Designing an antibody Fv against a DprA winged helix protein

The binder covers two helices and their connecting loop on a DprA winged helix domain-containing protein from Planctomycetia. The helices expose nonpolar side chains, and the loop carries acidic ones. All structures here are computed, and every outcome comes from comparing predicted interfaces, not from measurement.

Target sequence, possibly one domain of the protein: MSASLWSTNYWPVEVVAEPHDHQPASLQEQVLAFLADGEVLTRVRLRDLLGVKNERLGQALESLEQAGRLRHTPAGWQRVD

Starting Fv: VH: QVQLVQSGAEVKKPGASVKVSCKASGYSSSDLKISWVRQAPGQGLEWMGVIRADGSTTYAQKLQGRVTMTTDTSTSTAYMELRSLRSDDTAVYYCARLSPSGLTVWGQGTTVTVSS VL: DIQMTQSPSSLSASVGDRVTITCRASEDVLLVLSWYQQKPGKAPKLLIYAARLLQTGVPSRFSGSGSGTDFTLTISSLQPEDFATYYCQQLYSNYTFGQGTKLEIK

Predicted complex (target, then binder):
Amino acid sequence: MSASLWSTNYWPVEVVAEPHDHQPASLQEQVLAFLADGEVLTRVRLRDLLGVKNERLGQALESLEQAGRLRHTPAGWQRVD
Amino acid sequence: QVQLVQSGAEVKKPGASVKVSCKASGYSSSDLKISWVRQAPGQGLEWMGVIRADGSTTYAQKLQGRVTMTTDTSTSTAYMELRSLRSDDTAVYYCARLSPSGLTVWGQGTTVTVSS
Amino acid sequence: DIQMTQSPSSLSASVGDRVTITCRASEDVLLVLSWYQQKPGKAPKLLIYAARLLQTGVPSRFSGSGSGTDFTLTISSLQPEDFATYYCQQLYSNYTFGQGTKLEIK
């Protein structure tokens, strides 16, 4: 019946049964939210809006680009549809 | 310096329509997103909808079917038309520039009075 | 639509007071929340965006905090020009406003 009553984050060892993604889902969602409605924003602007370090933001942007969700232009980052 | 200048006050009877204009200056029309917000006397702000640079719109659910937002890119002017007016549509109607920061530049407001 | 509920609806305070106004969203709006100040007869003015960032020209006594569903606007030392109505607005989906908080002189 079981262990499902509590979060796997309480598991006593580093159990990978609830592995986190390399990219936090909420950071990618936040990037997409600020790029809504055809916005084009630089990495610096996104970093300042989101309050995260460059490396975390760069990883999120790269993941979204590789997934076909963003493109990088000379003016900055924008959503692909 | 972006400015939004709205058309003048209107008095209408119930059942009529009103069309408010919002002229943008000092801005590139390719980036312009305009949101419309109204405020009844003594009441709070009510979001009405947004029109984007590509002409696409999203309207508040409560106004679906009665509101139309359009733009004329040649004059950098946005329009909001509200049809089938009722007395509770009496309000100040604002246009505002929508950006990732929110509504950054506001028009001066247009008073629309609906009375029999 | 996402409902935004402000608390309190009104309050009275004196110059120099620390004032806190809250805003609660019916759904997660991440950080995509703005605060506005409105004085009678005038259009609203943007104060805070992205839940916590000050708009250019806004005094540092204003601050914002929160994420997700619970947000706070704080005025650290109230000034005479701060008596106004304050609105939150989520910009995650369909851009709804809170009902407003009227701040009056005590």
């Amino acid at each position: 019946m079981s262990a499902s009553l509590w979060s796997t984050n309480y598991w006593p060892v580093e159990v990978v049964a609830e592995p986190h993604d390399h990219q936090p889902a909420s950071l990618q969602e936040q990037v997409l939210a600020f790029l809504a409605d055809g916005e084009v924003l630089t990495r610096v602007r996104l970093r300042d809006l989101l309050g995260v370090k460059n490396e975390r933001l760069g990883q999120a942007l790269e993941s979204l680009e590789q997934a076909g969700r963003l493109r990088h232009t000379p003016a900055g980052w924008q959503r692909v549809d | 310096q972006v400015q939004l200048v709205q058309s003048g006050a209107e008095v209408k009877k119930p059942g009529a329509s009103v069309k408010v204009s919002c002229k943008a200056s000092g801005y590139s029309s390719s980036d312009l997103k305009i949101s419309w917000v109204r405020q009844a006397p003594g009441q709070g702000l009510e979001w009405m909808g947004v029109i984007r640079a590509d002409g696409s719109t999203t309207y508040a659910q409560k106004l679906q079917g009665r509101v139309t937002m359009t733009t004329d890119t040649s004059t950098s002017t946005a329009y909001m038309e509200l049809r089938s007016l009722r007395s509770d549509d009496t309000a100040v109607y604002y246009c505002a520039r929508l950006s990732p920061s929110g509504l950054t530049v506001w028009g001066q407001g247009t008073t629309v009075t609906v009375s029999s | 639509d996402i409902q935004m509920t402000q608390s309190p609806s009104s309050l009275s305070a004196s110059v120099g007071d620390r004032v806190t106004i809250t805003c609660r969203a019916s759904e997660d709006v991440l950080l995509v929340l703005s605060w506005y100040q409105q004085k009678p007869g005038k259009a609203p003015k943007l104060l805070i965006y992205a839940a916590r960032l000050l708009q250019t020209g806004v005094p540092s006594r204003f601050s914002g905090s929160g994420s997700g569903t619970d947000f706070t606007l704080t005025i650290s030392s109230l000034q005479p020009e701060d008596f106004a109505t304050y609105y939150c607005q989520q910009l995650y989906s369909n851009y709804t406003f809170g009902q407003g908080t009227k701040l009056e002189i005590k």

Binder residues carry H: for the heavy chain or L: for the light chain, and residues without a prefix belong to the target. Numbering is sequential along each chain, not by an antibody scheme. At the start, H:Lys33, H:Arg52 and L:Tyr95 engage the loop containing Asp37 and Glu39, while CDR-L1 and CDR-L2 lie against the helices. Each trial modifies the template, meaning the best design so far.

Trial 1. Given H:Ser29→Asp, H:Lys33→Arg and L:Gln55→His, the model would expect diminished binding, so the template stays. Of these positions, only H:33 touches the target steadily. Arginine keeps the salt bridge to Glu39 but loses lysine's packing against Asp37 and its hydrogen bond to that backbone. The broader arginine tip may fit the loop less well, though the other changes could contribute.

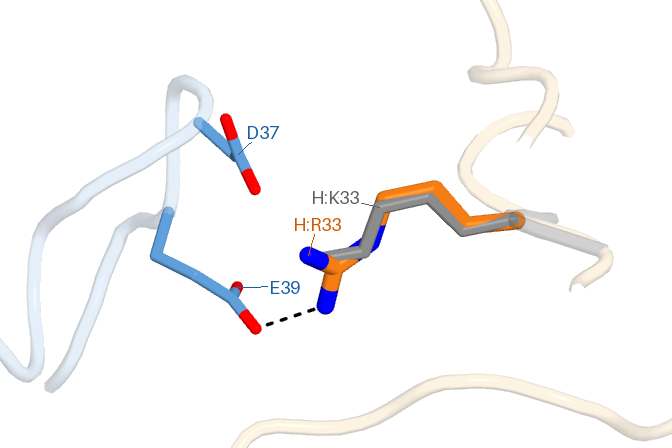
H:Lys33→Arg beside Asp37 and Glu39, with the old side chain in gray, the new one in orange and target residues in blue. Throughout, dashed lines are the polar contacts of just the one model drawn; the text goes by what most predictions agree on, which may be fewer bonds.

Trial 2. The L:Val32→Leu change seems to help predicted binding, and it enters the template. Valine at this CDR-L1 position touches only Phe34, whereas leucine reaches Ala33 as well. The longer side chain probably buries more of the helix's nonpolar face.

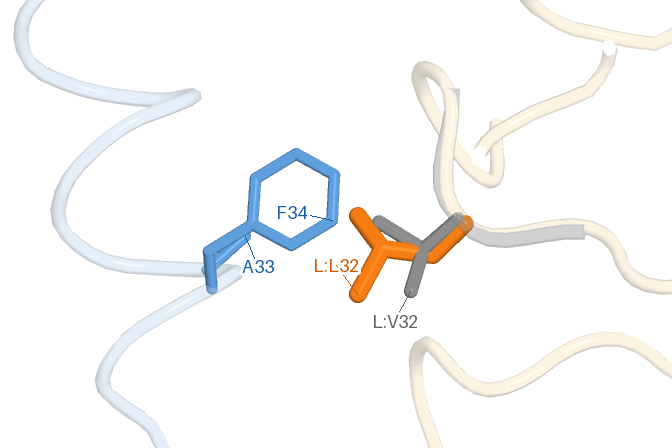
L:Val32→Leu with target residues Ala33 and Phe34.

Trial 3. Combining H:Arg52→Val, L:Leu31→Tyr and L:Leu32→Asn in the binder is expected to lower affinity sharply, and none is kept. In the template, the arginine pairs with Asp37 and both leucines rest on Phe34. The variant cannot be placed reliably, so its contacts are unknown. Removing a salt bridge while bringing polar groups to a nonpolar patch is a plausible cause.

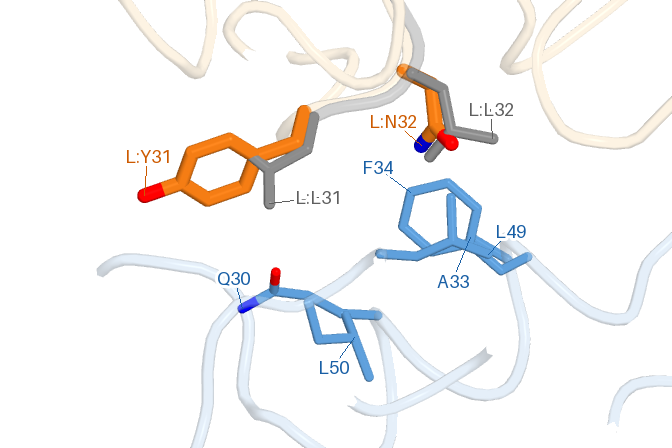
L:Leu31→Tyr and L:Leu32→Asn, shown with Gln30, Ala33, Phe34, Leu49 and Leu50.

Trial 4. Three changes are made to the binder: H:Ser29→Phe, H:Ser30→Thr and H:Gly102→Asp. The predicted outcome is an improvement, and all three join the template. The CDR-H1 positions make no lasting contact before or after, but in CDR-H3 the aspartate forms a salt bridge with Arg45 that glycine could not offer.

The binder also shifts. H:Arg97 now pairs with Glu39, H:Pro100 trades Leu41 for Phe34, and H:Ser101 gives up a hydrogen bond to Arg45 while settling against Leu49. The added charge pair is the likeliest driver, although this trial does not isolate it.

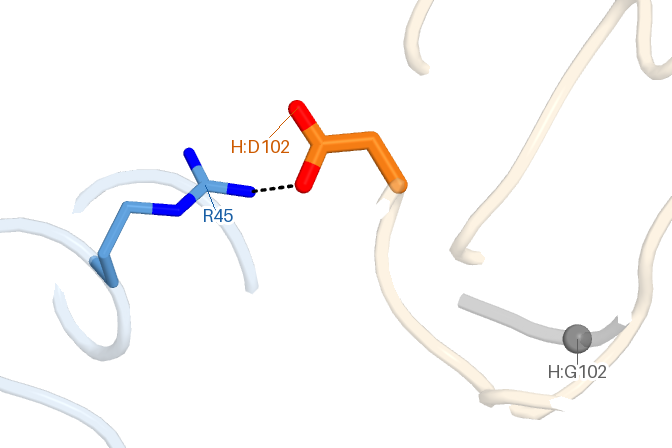
H:Gly102→Asp with target residue Arg45.

Trial 5. Given H:Arg97→Tyr, the model would expect weaker binding, and arginine stays. The salt bridge from CDR-H3 to Glu39 disappears, and the binder docks differently, with the tyrosine only grazing Gly51. A positive charge here may help hold the heavy chain over the acidic loop.

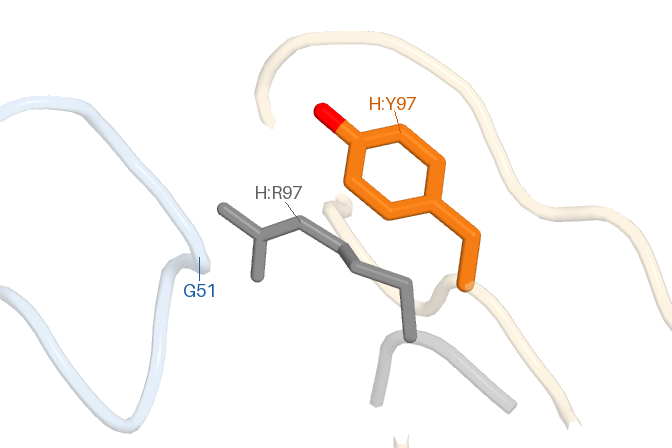
H:Arg97→Tyr with target residue Gly51.

Trial 6. Together, H:Lys33→Tyr, H:Ser101→Ala and L:Leu31→His seem to hurt modelled binding and are dropped. The binder takes up another orientation. H:33 leaves Asp37 and Glu39 for Arg47 and Gly51, H:101 leaves Leu49 and hydrogen-bonds to Gln30 through its own backbone, and L:31 moves from Phe34 to Ala36, Asp37 and Glu39. These new contacts apparently do not repay the loss of the original arrangement.

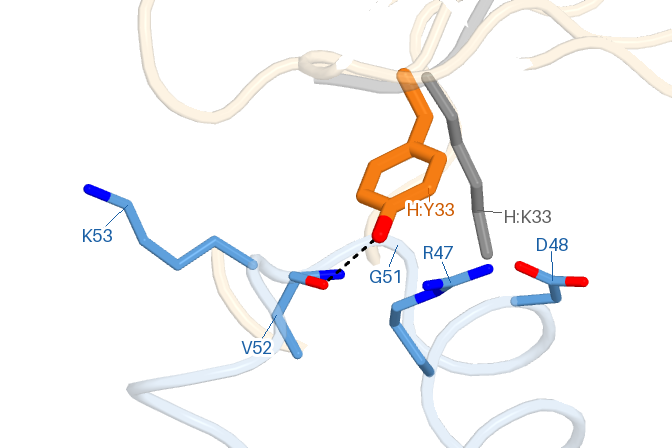
H:Lys33→Tyr among Arg47, Asp48, Gly51, Val52 and Lys53 of the target.

Trial 7. Placing L:Asp28→Leu and L:Ala50→Lys in the binder is expected to lower affinity greatly, so the template stands. L:Asp28 has no stable contact, while L:Ala50 in CDR-L2 sits against Phe34. No trustworthy complex emerges for the variant. A long, charged lysine may be hard to fit where a methyl group meets the ring, but its effect cannot be separated from the other change.

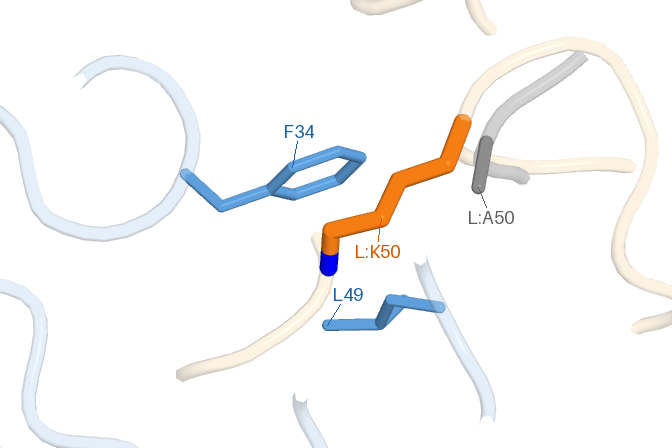
L:Ala50→Lys, shown with Phe34 and Leu49.

Trial 8. The binder receives H:Ala53→Gly and H:Leu103→Asp. The computed outcome is better binding, and both are carried forward. H:53 has no steady contact in either form. The CDR-H3 leucine only brushes Glu39 and Leu41, whereas aspartate joins H:Asp102 in pairing with Arg45. H:Ser101 also regains its hydrogen bond to Arg45, and H:Arg52 its packing against Asp37. Swapping a little-used nonpolar group for a complementary charge probably explains the gain.

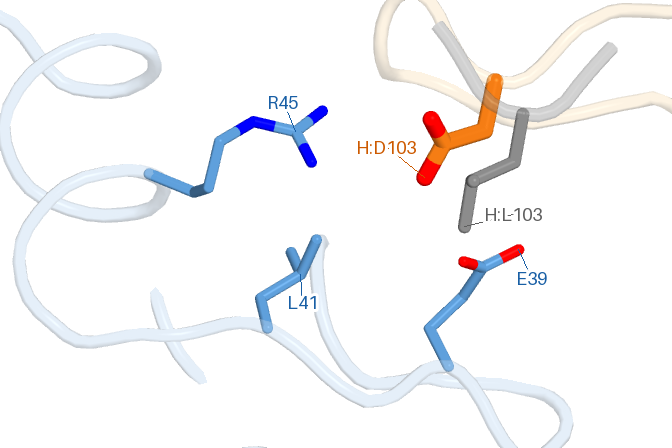
H:Leu103→Asp with Glu39, Leu41 and Arg45.

Trial 9. Given L:Tyr95→Asp, the model would expect reduced binding, and the template keeps tyrosine. This CDR-L3 residue hydrogen-bonds to Asp37. Aspartate makes no lasting contact, and the bond from H:Lys33 to the Asp37 backbone goes too. A short, negative side chain is presumably a poor substitute for a hydrogen bond donor facing an acid.

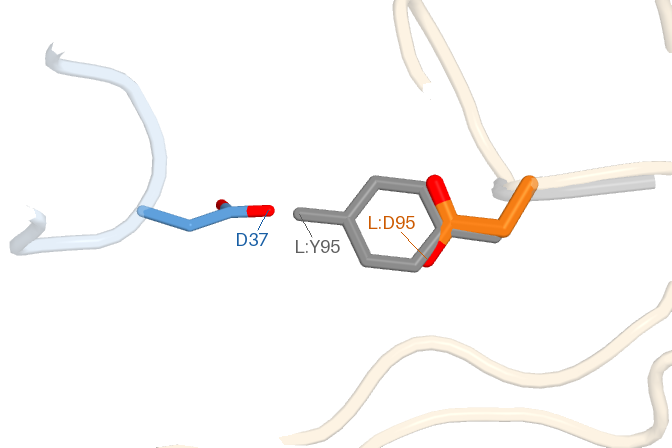
L:Tyr95→Asp with target residue Asp37.

Trial 10. The H:Ser101→Glu and L:Arg52→Phe changes seem to hurt predicted binding badly, and neither is retained. In the template, the serine touches Arg45 and Leu49, and the arginine hydrogen-bonds to the backbone of Asp48 and Leu49. The variant's placement is too uncertain to read. Phenylalanine cannot donate those bonds, however, and glutamate may be too large for the serine's place.

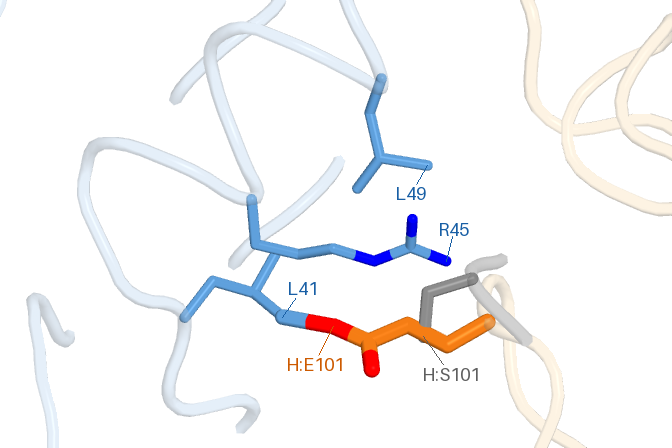
H:Ser101→Glu, shown with Leu41, Arg45 and Leu49.

Trial 11. Making H:Asp102→Gly and H:Asp103→Leu in the binder is expected to lower affinity, so the aspartates remain. Restoring the starting residues removes the salt bridges to Arg45. H:Arg97 also parts from Glu39, H:Ser101 leaves Leu49, and H:Pro100 slips from Phe34 back to Leu41. Because the other adopted changes are still present, this supports a role for the acidic pair itself, perhaps in positioning all of CDR-H3.

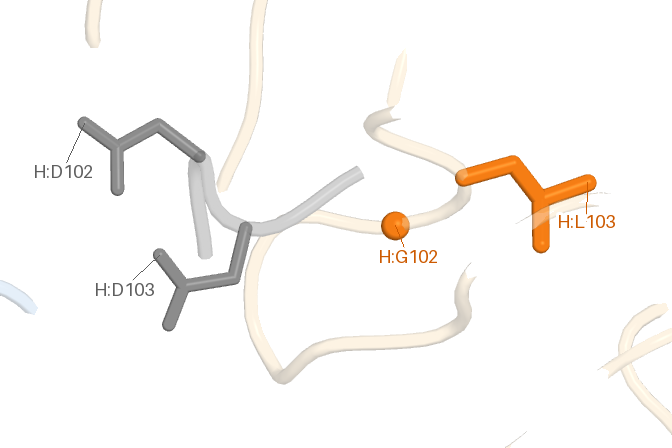
H:Asp102→Gly and H:Asp103→Leu, with no target residue near enough to be drawn.

Trial 12. Two changes are made in CDR-L1: L:Leu30→His and L:Leu31→Met. The predicted outcome is a steep decline, and both leucines stay. Histidine lies against Ala33 instead of Ala25 and Gln30, while methionine keeps Phe34 and adds Leu50. The binder shifts, and L:Arg52 loses its bond to the Asp48 backbone. The leucines' shape may help seat the light chain.

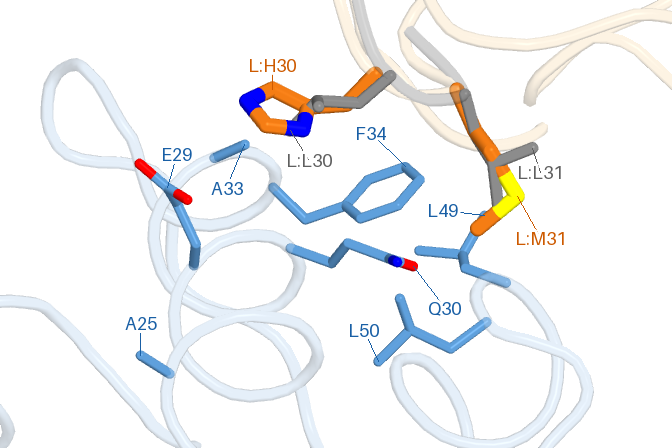
L:Leu30→His and L:Leu31→Met with target residues including Ala25, Gln30, Ala33, Phe34 and Leu50.

Trial 13. Given H:Arg52→His, the model would expect much weaker binding, and the change is discarded. Histidine at this CDR-H2 position still touches Asp37, but a hydrogen bond replaces the salt bridge. As nothing else is changed, the loss belongs to this position. Histidine is shorter and mostly neutral, which suggests that arginine's charge and reach matter more than contact alone.

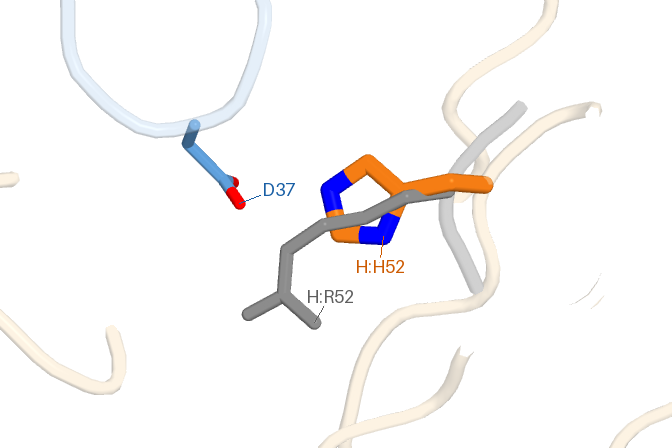
H:Arg52→His with target residue Asp37.

Trial 14. The set of H:Asp102→Gln, L:Leu32→Ile and L:Leu53→Ser seems to hurt computed binding severely and is not adopted. Isoleucine preserves the contacts with Ala33 and Phe34. Neutral glutamine only skims Arg45, serine loses leucine's contact with Leu49, and neighbouring L:Arg52 lets go of the Asp48 and Leu49 backbone. The damage therefore probably comes from H:102, L:53 or both.

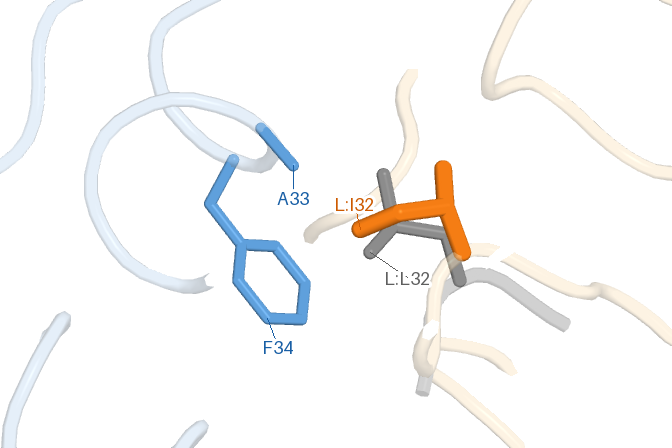
L:Leu32→Ile with Ala33 and Phe34.

Trial 15. Introducing H:Ser28→Thr, H:Leu98→Phe and L:Tyr92→Leu is expected to leave affinity roughly intact, and the template is not replaced. H:28 still lacks a stable contact, and H:98 remains at the fringe of Glu39. Leucine at L:92 touches Ala33 more lightly than tyrosine does, and L:Leu30 loses Ala25. These contacts may matter little, unless the changes offset one another.

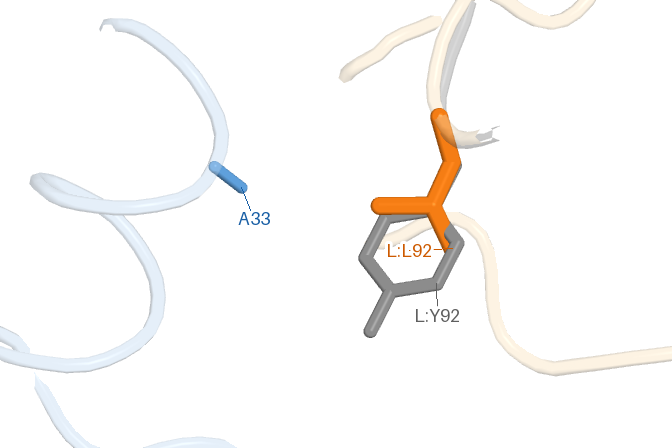
L:Tyr92→Leu with target residue Ala33.

Trial 16. The binder is given H:Lys33→Asn, H:Ser101→Asp and L:Arg52→Ser. The modelled outcome is a large decline, so the template holds. In a shifted complex, the aspartate pairs with Arg45 and lies against Leu41 and Leu49. Asparagine keeps the bond to the Asp37 backbone but loses the Glu39 salt bridge, and serine at L:52 no longer holds the Asp48 and Leu49 backbone. Losing the two long, basic side chains likely outweighs anything the extra acid offers.

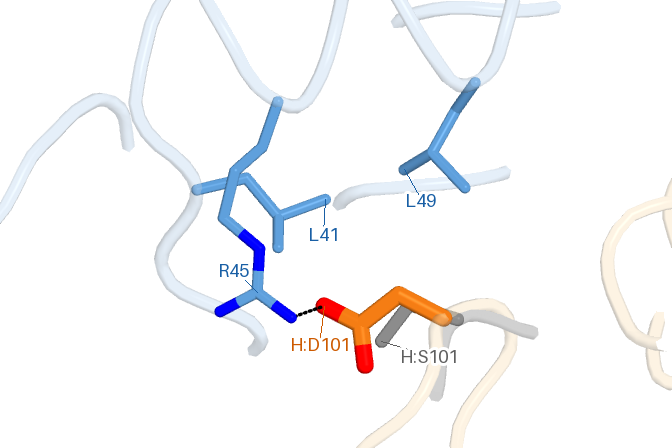
H:Ser101→Asp with Leu41, Arg45 and Leu49.

Trial 17. Given H:Arg97→Ser, the model would expect poorer binding, and arginine is retained. Serine has no steady contact, and although H:Ser99 picks up a hydrogen bond to Glu39, that apparently does not replace the salt bridge. As with tyrosine at this position, the result points to the value of the positive charge.

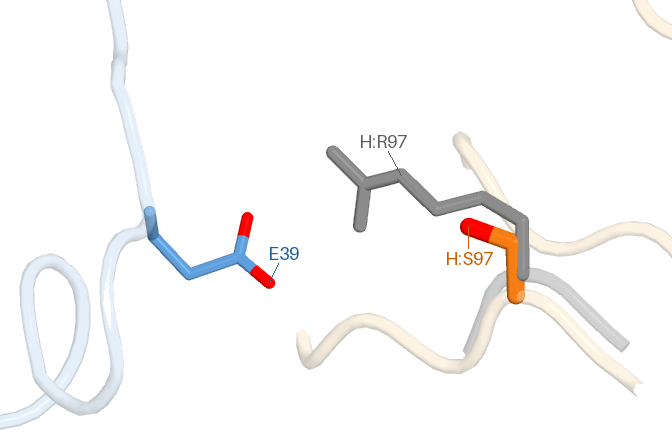
H:Arg97→Ser with target residue Glu39.

Trial 18. The H:Leu98→Glu, L:Leu53→Trp and L:Tyr92→Trp changes seem to hurt predicted binding greatly and are set aside. The binder sits in a different orientation. L:53 leaves Leu49 for Trp11, Glu29 and Ala33, L:92 moves from Ala33 to Arg45, and H:98 loses its faint contact with Glu39. The bulky rings may not fit the original arrangement, and glutamate may be repelled by the acidic loop.

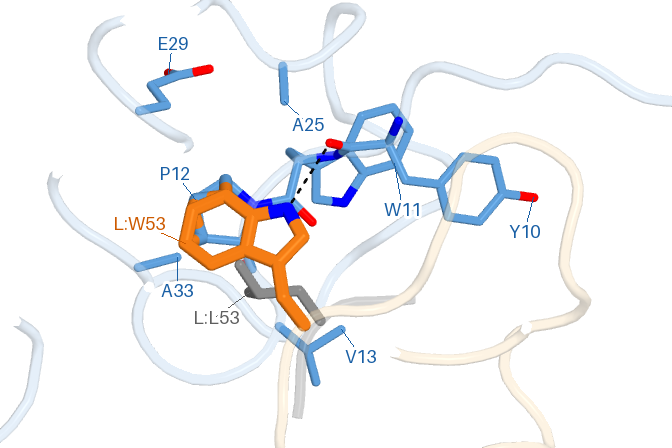
L:Leu53→Trp with target residues including Trp11, Glu29 and Ala33.

The best design overall is the template from trial 8, which is predicted to bind far better than the start and has a confidently modelled interface. It carries L:Val32→Leu, H:Ser29→Phe, H:Ser30→Thr, H:Gly102→Asp, H:Ala53→Gly and H:Leu103→Asp.

Final Fv: VH: QVQLVQSGAEVKKPGASVKVSCKASGYSFTDLKISWVRQAPGQGLEWMGVIRGDGSTTYAQKLQGRVTMTTDTSTSTAYMELRSLRSDDTAVYYCARLSPSDDTVWGQGTTVTVSS VL: DIQMTQSPSSLSASVGDRVTITCRASEDVLLLLSWYQQKPGKAPKLLIYAARLLQTGVPSRFSGSGSGTDFTLTISSLQPEDFATYYCQQLYSNYTFGQGTKLEIK

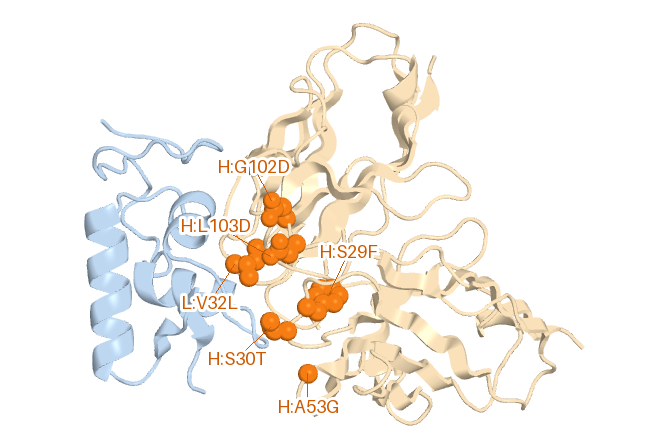
The whole final complex, with the target in pale blue, the binder in pale orange and side chains that differ from the start as orange spheres.

On this target, the predictions favor a heavy chain that matches charge locally. The acidic loop calls for arginine at H:52 against Asp37 and at H:97 against Glu39, with the light chain's L:Tyr95 donating a hydrogen bond. Single changes support each of these. Lysine also appears preferred at H:33, though it is only changed in combination. Arg45 calls for the opposite charge, supplied by aspartates at H:102 and H:103 beside a small serine at H:101.

Over the helices, the predictions favor nonpolar side chains of modest size. Leucine does better than valine at L:32, against Ala33 and Phe34. Combined changes suggest keeping leucines at L:30, L:31 and L:53, alanine at L:50, and arginine at L:52 to reach the backbone of Asp48 and Leu49. The predictions argue against neutralizing the salt bridges, facing Asp37 with an acid, or placing polar or much bulkier groups over Phe34 and Leu49.